The target, a putative phosphoglycerate mutase from Actinomycetota, had this sequence: MTTLFVEADGGSRGNPGIAGSGALVRNEAGQILATKATPLGKASNNVAEYTGLIEGLRLARDLDSEAFVEVKLDSKLVVEQMSGRWKIKHEDMKRLAAEASTILPPTQVRYTWIPRKDNGDADALSNEAMDASAAGTEWDPSRSRIRPVG

The starting design, a 93-residue minibinder, had this one: QSHRERVEKIIETLEKSPTTLKNAVIRLRAFNEAINGDEDDEDYEEGDDGDFSVQILTFEEYVKKGNFKDLAQFLAQNPKFLEKIQAALAKVQ

The two are predicted to dock like this:
């Protein structure tokens, strides 16, 4: 059984504001296997964080659809909502949570809260996404500070 | 009687009659909105409040994808929601 680790983050400049999300997947050795930064135009911070989660789950699924996935997020809200401990009230987050729940079987996914200081690579990707969003451009992975191996 | 058997029967019905699914979901959504439709700005609330709006959306997403294996697992893991969708299906048949 393979275990993959997703790190994800999202942010906005204003709430709502210029927004973007970042996600990456690591193997058990800590090597980055895939990255994604997604410019979001104008969105709320929570929408950006949920989008990062979705992109991270998609990256992990595309690498290995049979893997166990540990998702590490610095949003207590998203961790608790996706773990089923807190209800979701906002319509936008309900739709994003439902989408996230169907990417991999829930028995293959665990959500773990981590402090922001430990989520620096996902944060960097989310900032790259926000910069692209502000400039009205696409994210360019060849210029990213966060690069997969190989 | 078992949750697994109930889930399998729901999946079988949904595969055979998409119109029945559509009507059941419409009824369940309307009922859920009537009980829980006055949503606040708060992003969270601890505990179970009887609001099935996320489960309805999750159900619809599995059906849209045709992922009935994972839908069956989802229903088995959500027995209160299973009861509601069974009741809604019974009313449209």
């Amino acid at each position: 059984m393979t275990t993959l680790f997703v790190e994800a983050d999202g942010g906005s400049r204003g709430n709502p504001g210029i927004a973007g999300s970042g996600a990456l997947v690591r193997n058990e050795a800590g090597q980055i296997l895939a990255t994604k930064a997604t410019p979001l135009g104008k969105a709320s911070n929570n929408v950006a964080e949920y989008t990062g989660l979705i992109e991270g789950l998609r990256l992990a699924r595309d690498l290995d659809s049979e893997a166990f996935v540990e998702v590490k997020l610095d949003s207590k809200l998203v961790v608790e909502q996706m773990s089923g401990r807190w209800k979701i009230k906002h319509e936008d987050m309900k739709r994003l949570a439902a989408e996230a729940s169907t990417i991999l079987p829930p028995t293959q996914v665990r959500y773990t809260w981590i402090p922001r200081k430990d989520n620096g690579d996902a944060d960097a990707l989310s900032n790259e996404a926000m910069d692209a969003s502000a400039a009205g451009t696409e994210w360019d992975p060849s210029r990213s500070r966060i690069r997969p191996v190989g | 009687q078992s949750h697994r058997e109930r889930v399998e029967k729901i999946i079988e019905t949904l595969e055979k009659s998409p119109t029945t699914l559509k009507n059941a979901v419409i009824r369940l959504r309307a009922f859920n909105e009537a009980i829980n439709g006055d949503e606040d700005d708060e992003d969270y609330e601890e505990g179970d409040d009887g609001d099935f709006s996320v489960q309805i959306l999750t159900f619809e997403e599995y059906v849209k994808k045709g992922n009935f294996k994972d839908l069956a697992q989802f229903l088995a893991q959500n027995p209160k929601f299973l009861e509601k969708i069974q009741a809604a299906l019974a009313k449209v048949q």

The site ran from the target's helical Leu77 and Gln81, through a basic loop spanning Gly84 to His90, and along a helix bearing Lys94, Arg95, Ala98, Glu99, Ser101 and Thr102. It ended around Pro105, Pro106 and Thr107. The binder faced it with an acidic loop and helices 3 and 4. All structures were computer models, and all effects on binding were predicted from them rather than measured.

The L57D variant was predicted to bind the target worse than the starting design. The binder's Leu57, in helix 3, had rested against the target's Lys94 and Arg95, whose charged tips sit on long hydrocarbon stems. Aspartate might complement those charges, but it probably offered the stems too little nonpolar surface. The variant could not be placed reliably on the target, and leucine stayed.

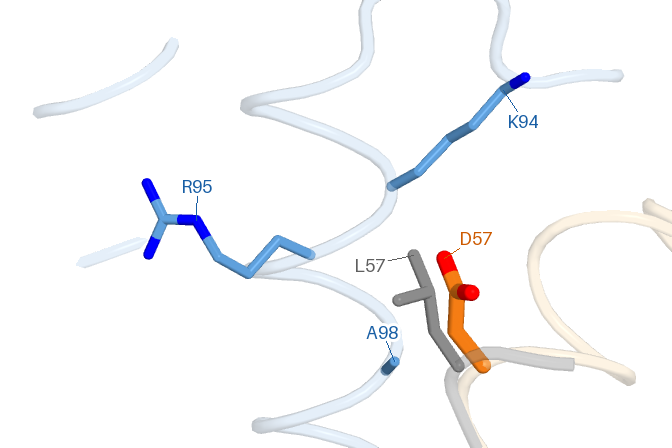
The L57D swap beside the target's Lys94, Arg95 and Ala98, with the old side chain gray, the new one orange and target residues blue, as in the other close-ups. Throughout, dashed lines are the polar contacts of just the one model drawn; the text follows the consensus of the predictions, so the two can differ.

Making D40E, G47V and E61L together brought a predicted improvement in binding. In the binder's loop, Glu40 brushed the target's Lys89, whereas Asp40 had made no lasting contact. Gly47 had only grazed the target's Arg85, but Val47 formed a backbone-to-backbone hydrogen bond with it and lay against both Arg85 and Lys87. In helix 3, Leu61 kept the glutamate's contact with the target's Thr102 and added Ala98, a small nonpolar partner suited to leucine.

Elsewhere, the binder's Asp51 gained a hydrogen bond to the target's Ile88 backbone and its Gln73 reached Pro106 and Thr107, while its Glu45 lost a salt bridge to Lys87. No single swap could be credited, and all three entered the working design.

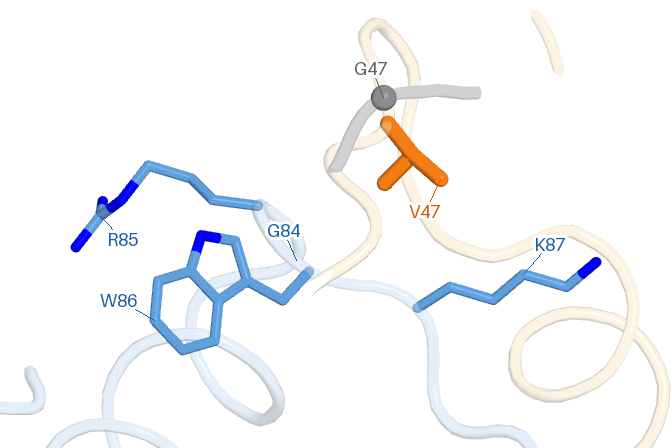
The G47V swap with the target's Gly84, Arg85, Trp86 and Lys87.

D70N left the binder's modelled hold on the target about as it was. Aspartate and asparagine at this helix 4 position both lay against the target's Pro105, so the contact seemed to depend more on shape than on charge. The working design kept Asp70.

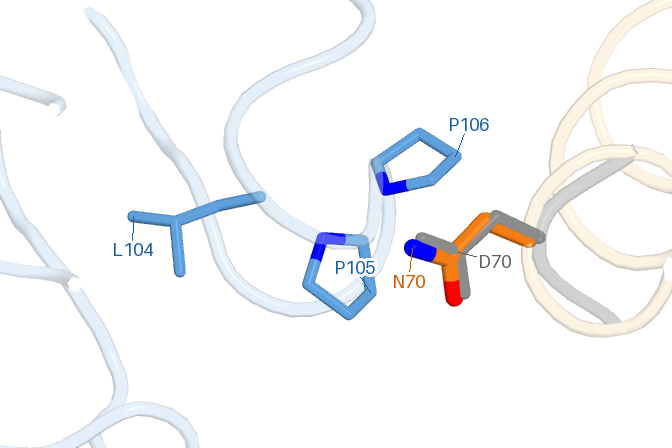
The D70N swap with the target's Leu104, Pro105 and Pro106.

With E46P installed, the design was expected to be an inferior binder. Its loop residue Glu46 had leaned on the target's Trp86, whereas proline only skimmed Arg85 and Lys87. The binder's Glu39 and Glu42 found new contacts at Lys89, and Glu42 also at Gln81, but its Glu45, Val47 and Asp51 stopped packing against Lys87. Proline restricts the backbone and may have bent the loop into a poorer fit. The swap was dropped.

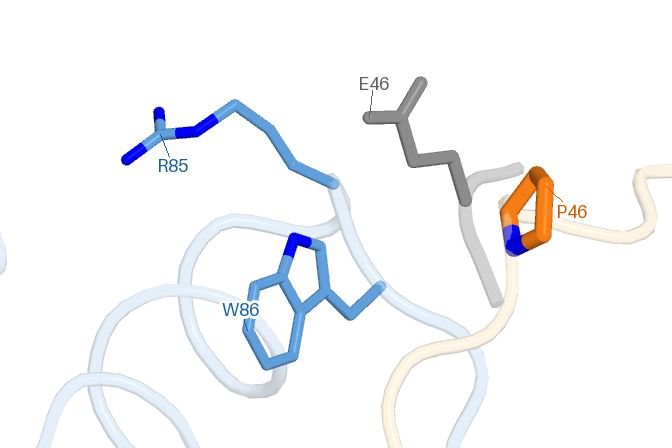
The E46P swap with the target's Arg85 and Trp86.

The Y62I variant bound worse than the working design in the prediction. The binder's Tyr62, in helix 3, had hydrogen-bonded to the backbone of the target's Ser101 and pressed against Thr102. Isoleucine, shorter and lacking a hydroxyl, kept only a faint touch on Thr102. The binder's Asp70 and Gln73 also lost their contacts with the target's Pro105 to Thr107, suggesting that tyrosine helped seat helix 4. Tyr62 was retained.

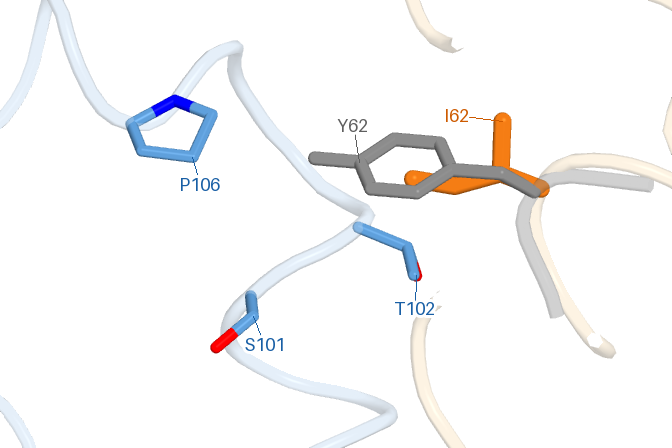
The Y62I swap with the target's Ser101, Thr102 and Pro106.

When the binder took on D41G, the result was a computed gain in binding. Its loop residue Asp41 had made a backbone hydrogen bond to the target's Lys89, which glycine merely grazed, and its Glu46 lost its packing against Trp86. These contacts did not explain the gain, although glycine may have relieved strain in the loop. Gly41 joined the working design.

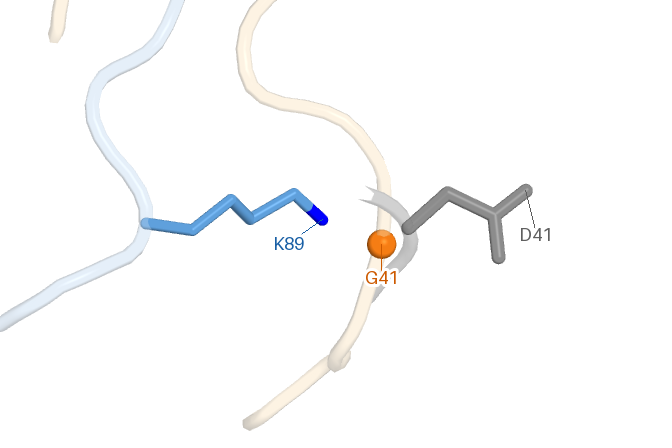
The D41G swap with the target's Lys89.

F74I left the predicted hold on the target far looser, and the model found no dependable placement for the binder. Its Phe74, in helix 4, had made only slight contact with the target's Pro106. So small a contact hardly accounted for the loss, and the ring may instead have supported the binder's own helices. Phenylalanine stayed.

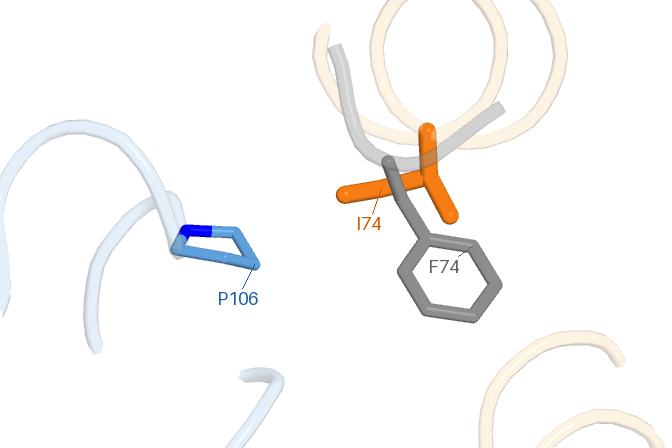
The F74I swap with the target's Pro106.

With K65R in place, the design was predicted to be a roughly equivalent binder. Arginine at this helix 3 position preserved lysine's hydrogen bond to the target's Thr102 and added a salt bridge to Glu99, while the binder's Gln77 lost contact with Pro106. The added charge pair brought no clear benefit, and Lys65 remained.

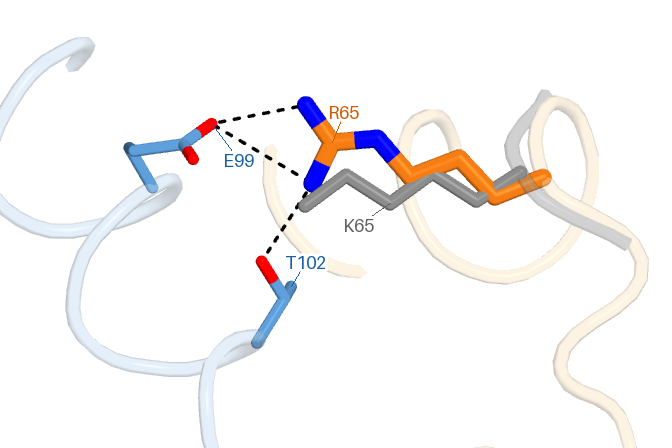
The K65R swap with the target's Glu99 and Thr102.

The Y62M variant was computed to bind far worse and had no trustworthy position on the target. Methionine is flexible and nonpolar, and could supply neither tyrosine's hydrogen bond to the target's Ser101 nor a rigid ring against Thr102. Together with Y62I, this suggested that hydrophobic bulk alone was insufficient, so Tyr62 stayed.

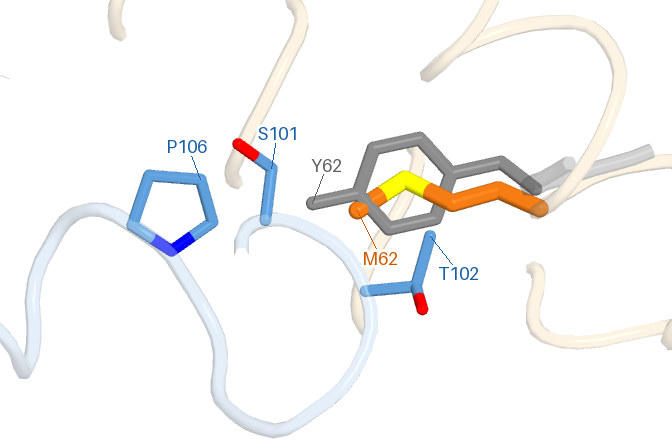
The Y62M swap with the target's Ser101, Thr102 and Pro106.

Introducing Y44G produced an improvement in predicted binding. The binder's loop residue Tyr44 had lain against the target's Leu77 and Trp86. Glycine gave up those contacts and formed a backbone-to-backbone hydrogen bond with Lys87. The binder's Asp51 also gained a salt bridge to that lysine, although its Glu45 no longer packed there. Removing the ring plausibly let the two backbones pair more closely, and Gly44 was carried forward.

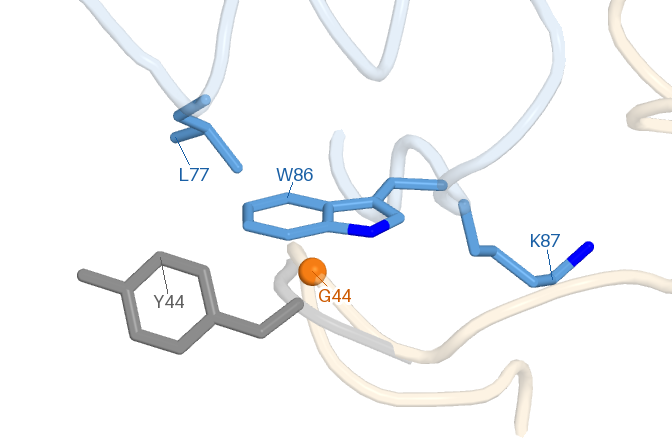
The Y44G swap with the target's Leu77, Trp86 and Lys87.

Together, E33K, E46P and K65R made the modelled hold much looser than that of the working design. The binder's position 33, in helix 2, had no persistent target contact with either residue. Arg65 bonded to the target's Glu99 and Thr102, as Lys65 by now also did, and Pro46 lightly touched Arg85, Trp86 and Lys87.

The binder's Glu45 regained its salt bridge to Lys87 and its Val47 met Trp86, but Lys87 lost its backbone bond to Gly44 and its packing with Val47 and Asp51. The earlier single swaps made proline a likely contributor, though the charge reversal at position 33 was never tested alone. None of the three was kept.

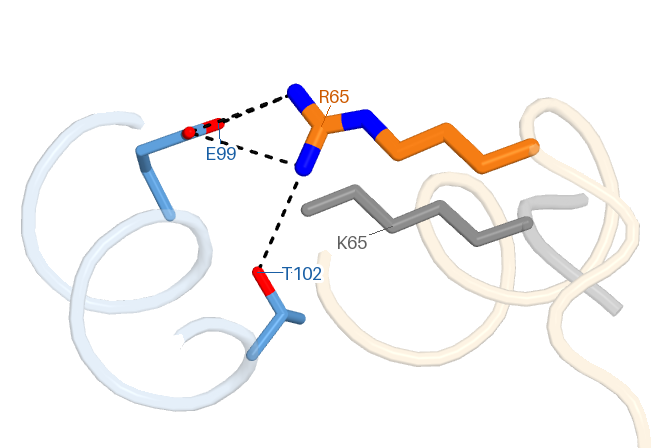
The K65R swap from this combination, with the target's Glu99 and Thr102.

Carrying T58I, the design was expected to be a markedly inferior binder. Its Thr58, in helix 3, had sat lightly against the target's Ala98, Ser101 and Thr102. Isoleucine pressed more firmly on Ala98 and Ser101, and the binder's Leu57 also reached Ala98. The loop, however, shifted much as in the preceding variant, with Gly44, Val47 and Asp51 losing contacts to the target's Lys87. Extra bulk may have displaced the binder, and Thr58 was retained.

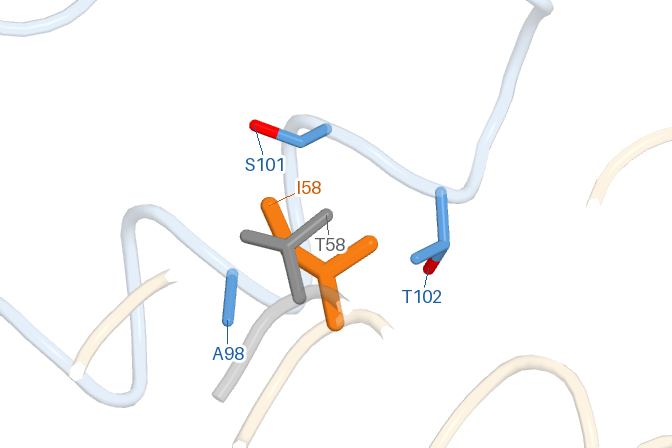
The T58I swap with the target's Ala98, Ser101 and Thr102.

The L21A variant was predicted to bind far worse. Neither residue at this helix 2 position made steady contact with the target. Yet the binder's Val47 and Asp51 lost their packing against the target's Lys87, and Asp51 its bond to Ile88, despite new contacts from Asp43 to His90 and Val47 to Trp86. The smaller side chain may have unsettled the binder's fold, so leucine stayed.

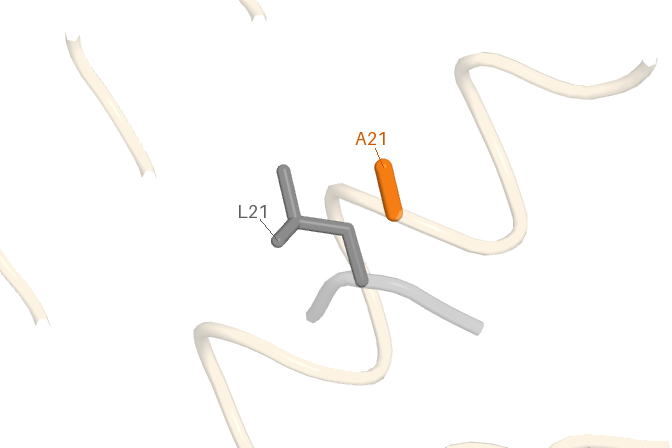
The L21A swap, with no target residue near enough to be drawn.

Adopting F74L caused a large loss of computed binding. Leucine gave up the ring's light touch on the target's Pro106. The binder's Val47 gained Trp86, but its Asp43 lost a hydrogen bond to the target's Lys89 backbone, and its Gly44 and Asp51 lost contacts with Lys87. As with isoleucine, an aliphatic side chain seemed unable to fill the ring's structural role, and Phe74 remained.

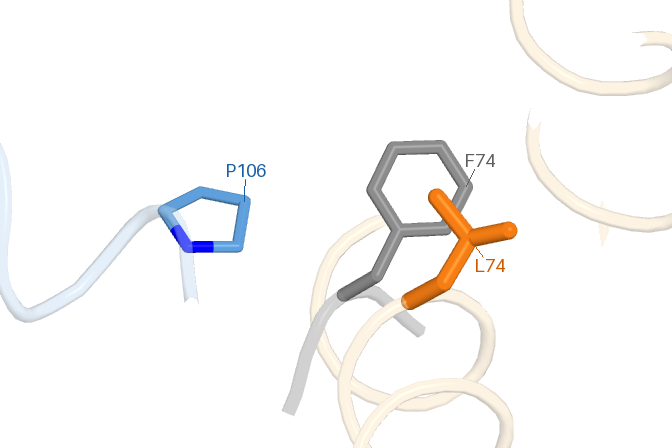
The F74L swap with the target's Pro106.

T58F left the predicted hold far looser, with no credible bound arrangement. Phenylalanine is much larger than threonine and probably could not fit against the target's Ala98, Ser101 and Thr102. That reading agreed with T58I, although both swaps also removed a hydroxyl. Thr58 stayed.

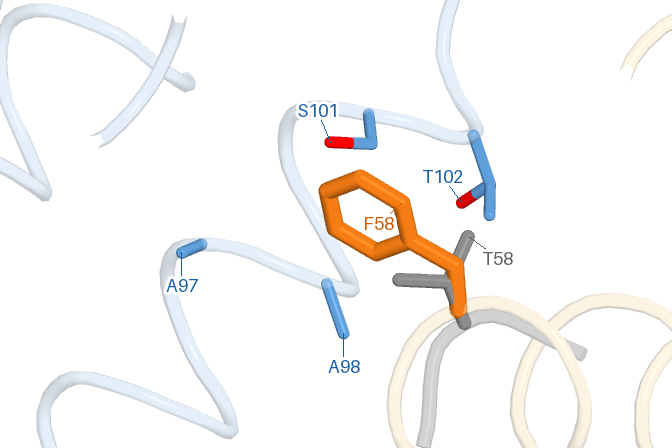
The T58F variant laid onto the earlier design's pose, with the target's Ala97, Ala98, Ser101 and Thr102.

The best design overall carried D40E, D41G, Y44G, G47V and E61L. Its interface was modelled with confidence, and it was predicted to bind far better than the starting design.

Its sequence was: QSHRERVEKIIETLEKSPTTLKNAVIRLRAFNEAINGDEEGEDGEEVDDGDFSVQILTFELYVKKGNFKDLAQFLAQNPKFLEKIQAALAKVQ

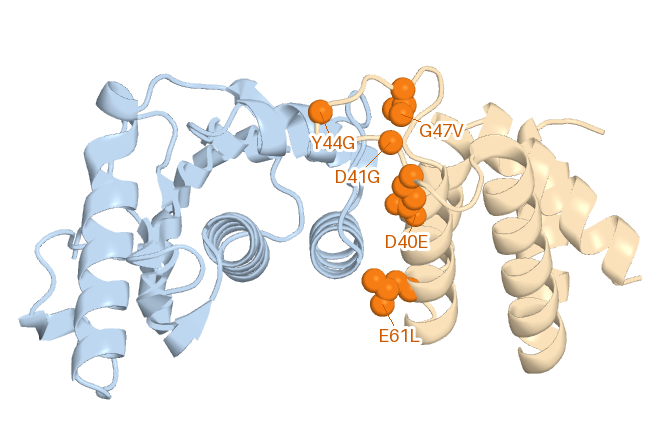
The final complex, with the target pale blue, the binder pale orange and side chains that differ from the start shown as orange spheres.

Against the target's basic loop, the predictions favored a pliable binder loop, with glycine at positions 41 and 44 and no proline at 46. The binder's Gly44 and Glu45 paired with the backbone of the target's Lys87, and its Val47 with that of Arg85. Acidic binder residues completed this region: Glu40 paired with the target's Lys94, Asp43 with Gln81 and Lys89, and Asp51 with Lys87 and Ile88.

Along the target's helix, the favored binder offered Ser53 as a hydrogen-bonding partner for Lys94, and nonpolar Val54, Leu57 and Leu61 to cover Ile88, Lys94, Arg95 and Ala98. It kept a small threonine at 58, tyrosine at 62 for the target's Ser101 and Thr102, and a long basic residue at 65 for Glu99 and Thr102. Its Asp70, for which asparagine served about equally, and Gln73 covered the target's Pro105 to Thr107. The predictions argued against aspartate at binder position 57, added bulk at 58, nonaromatic replacements at 62 or 74, and trimming Leu21, even though Leu21 and Phe74 made little or no contact with the target.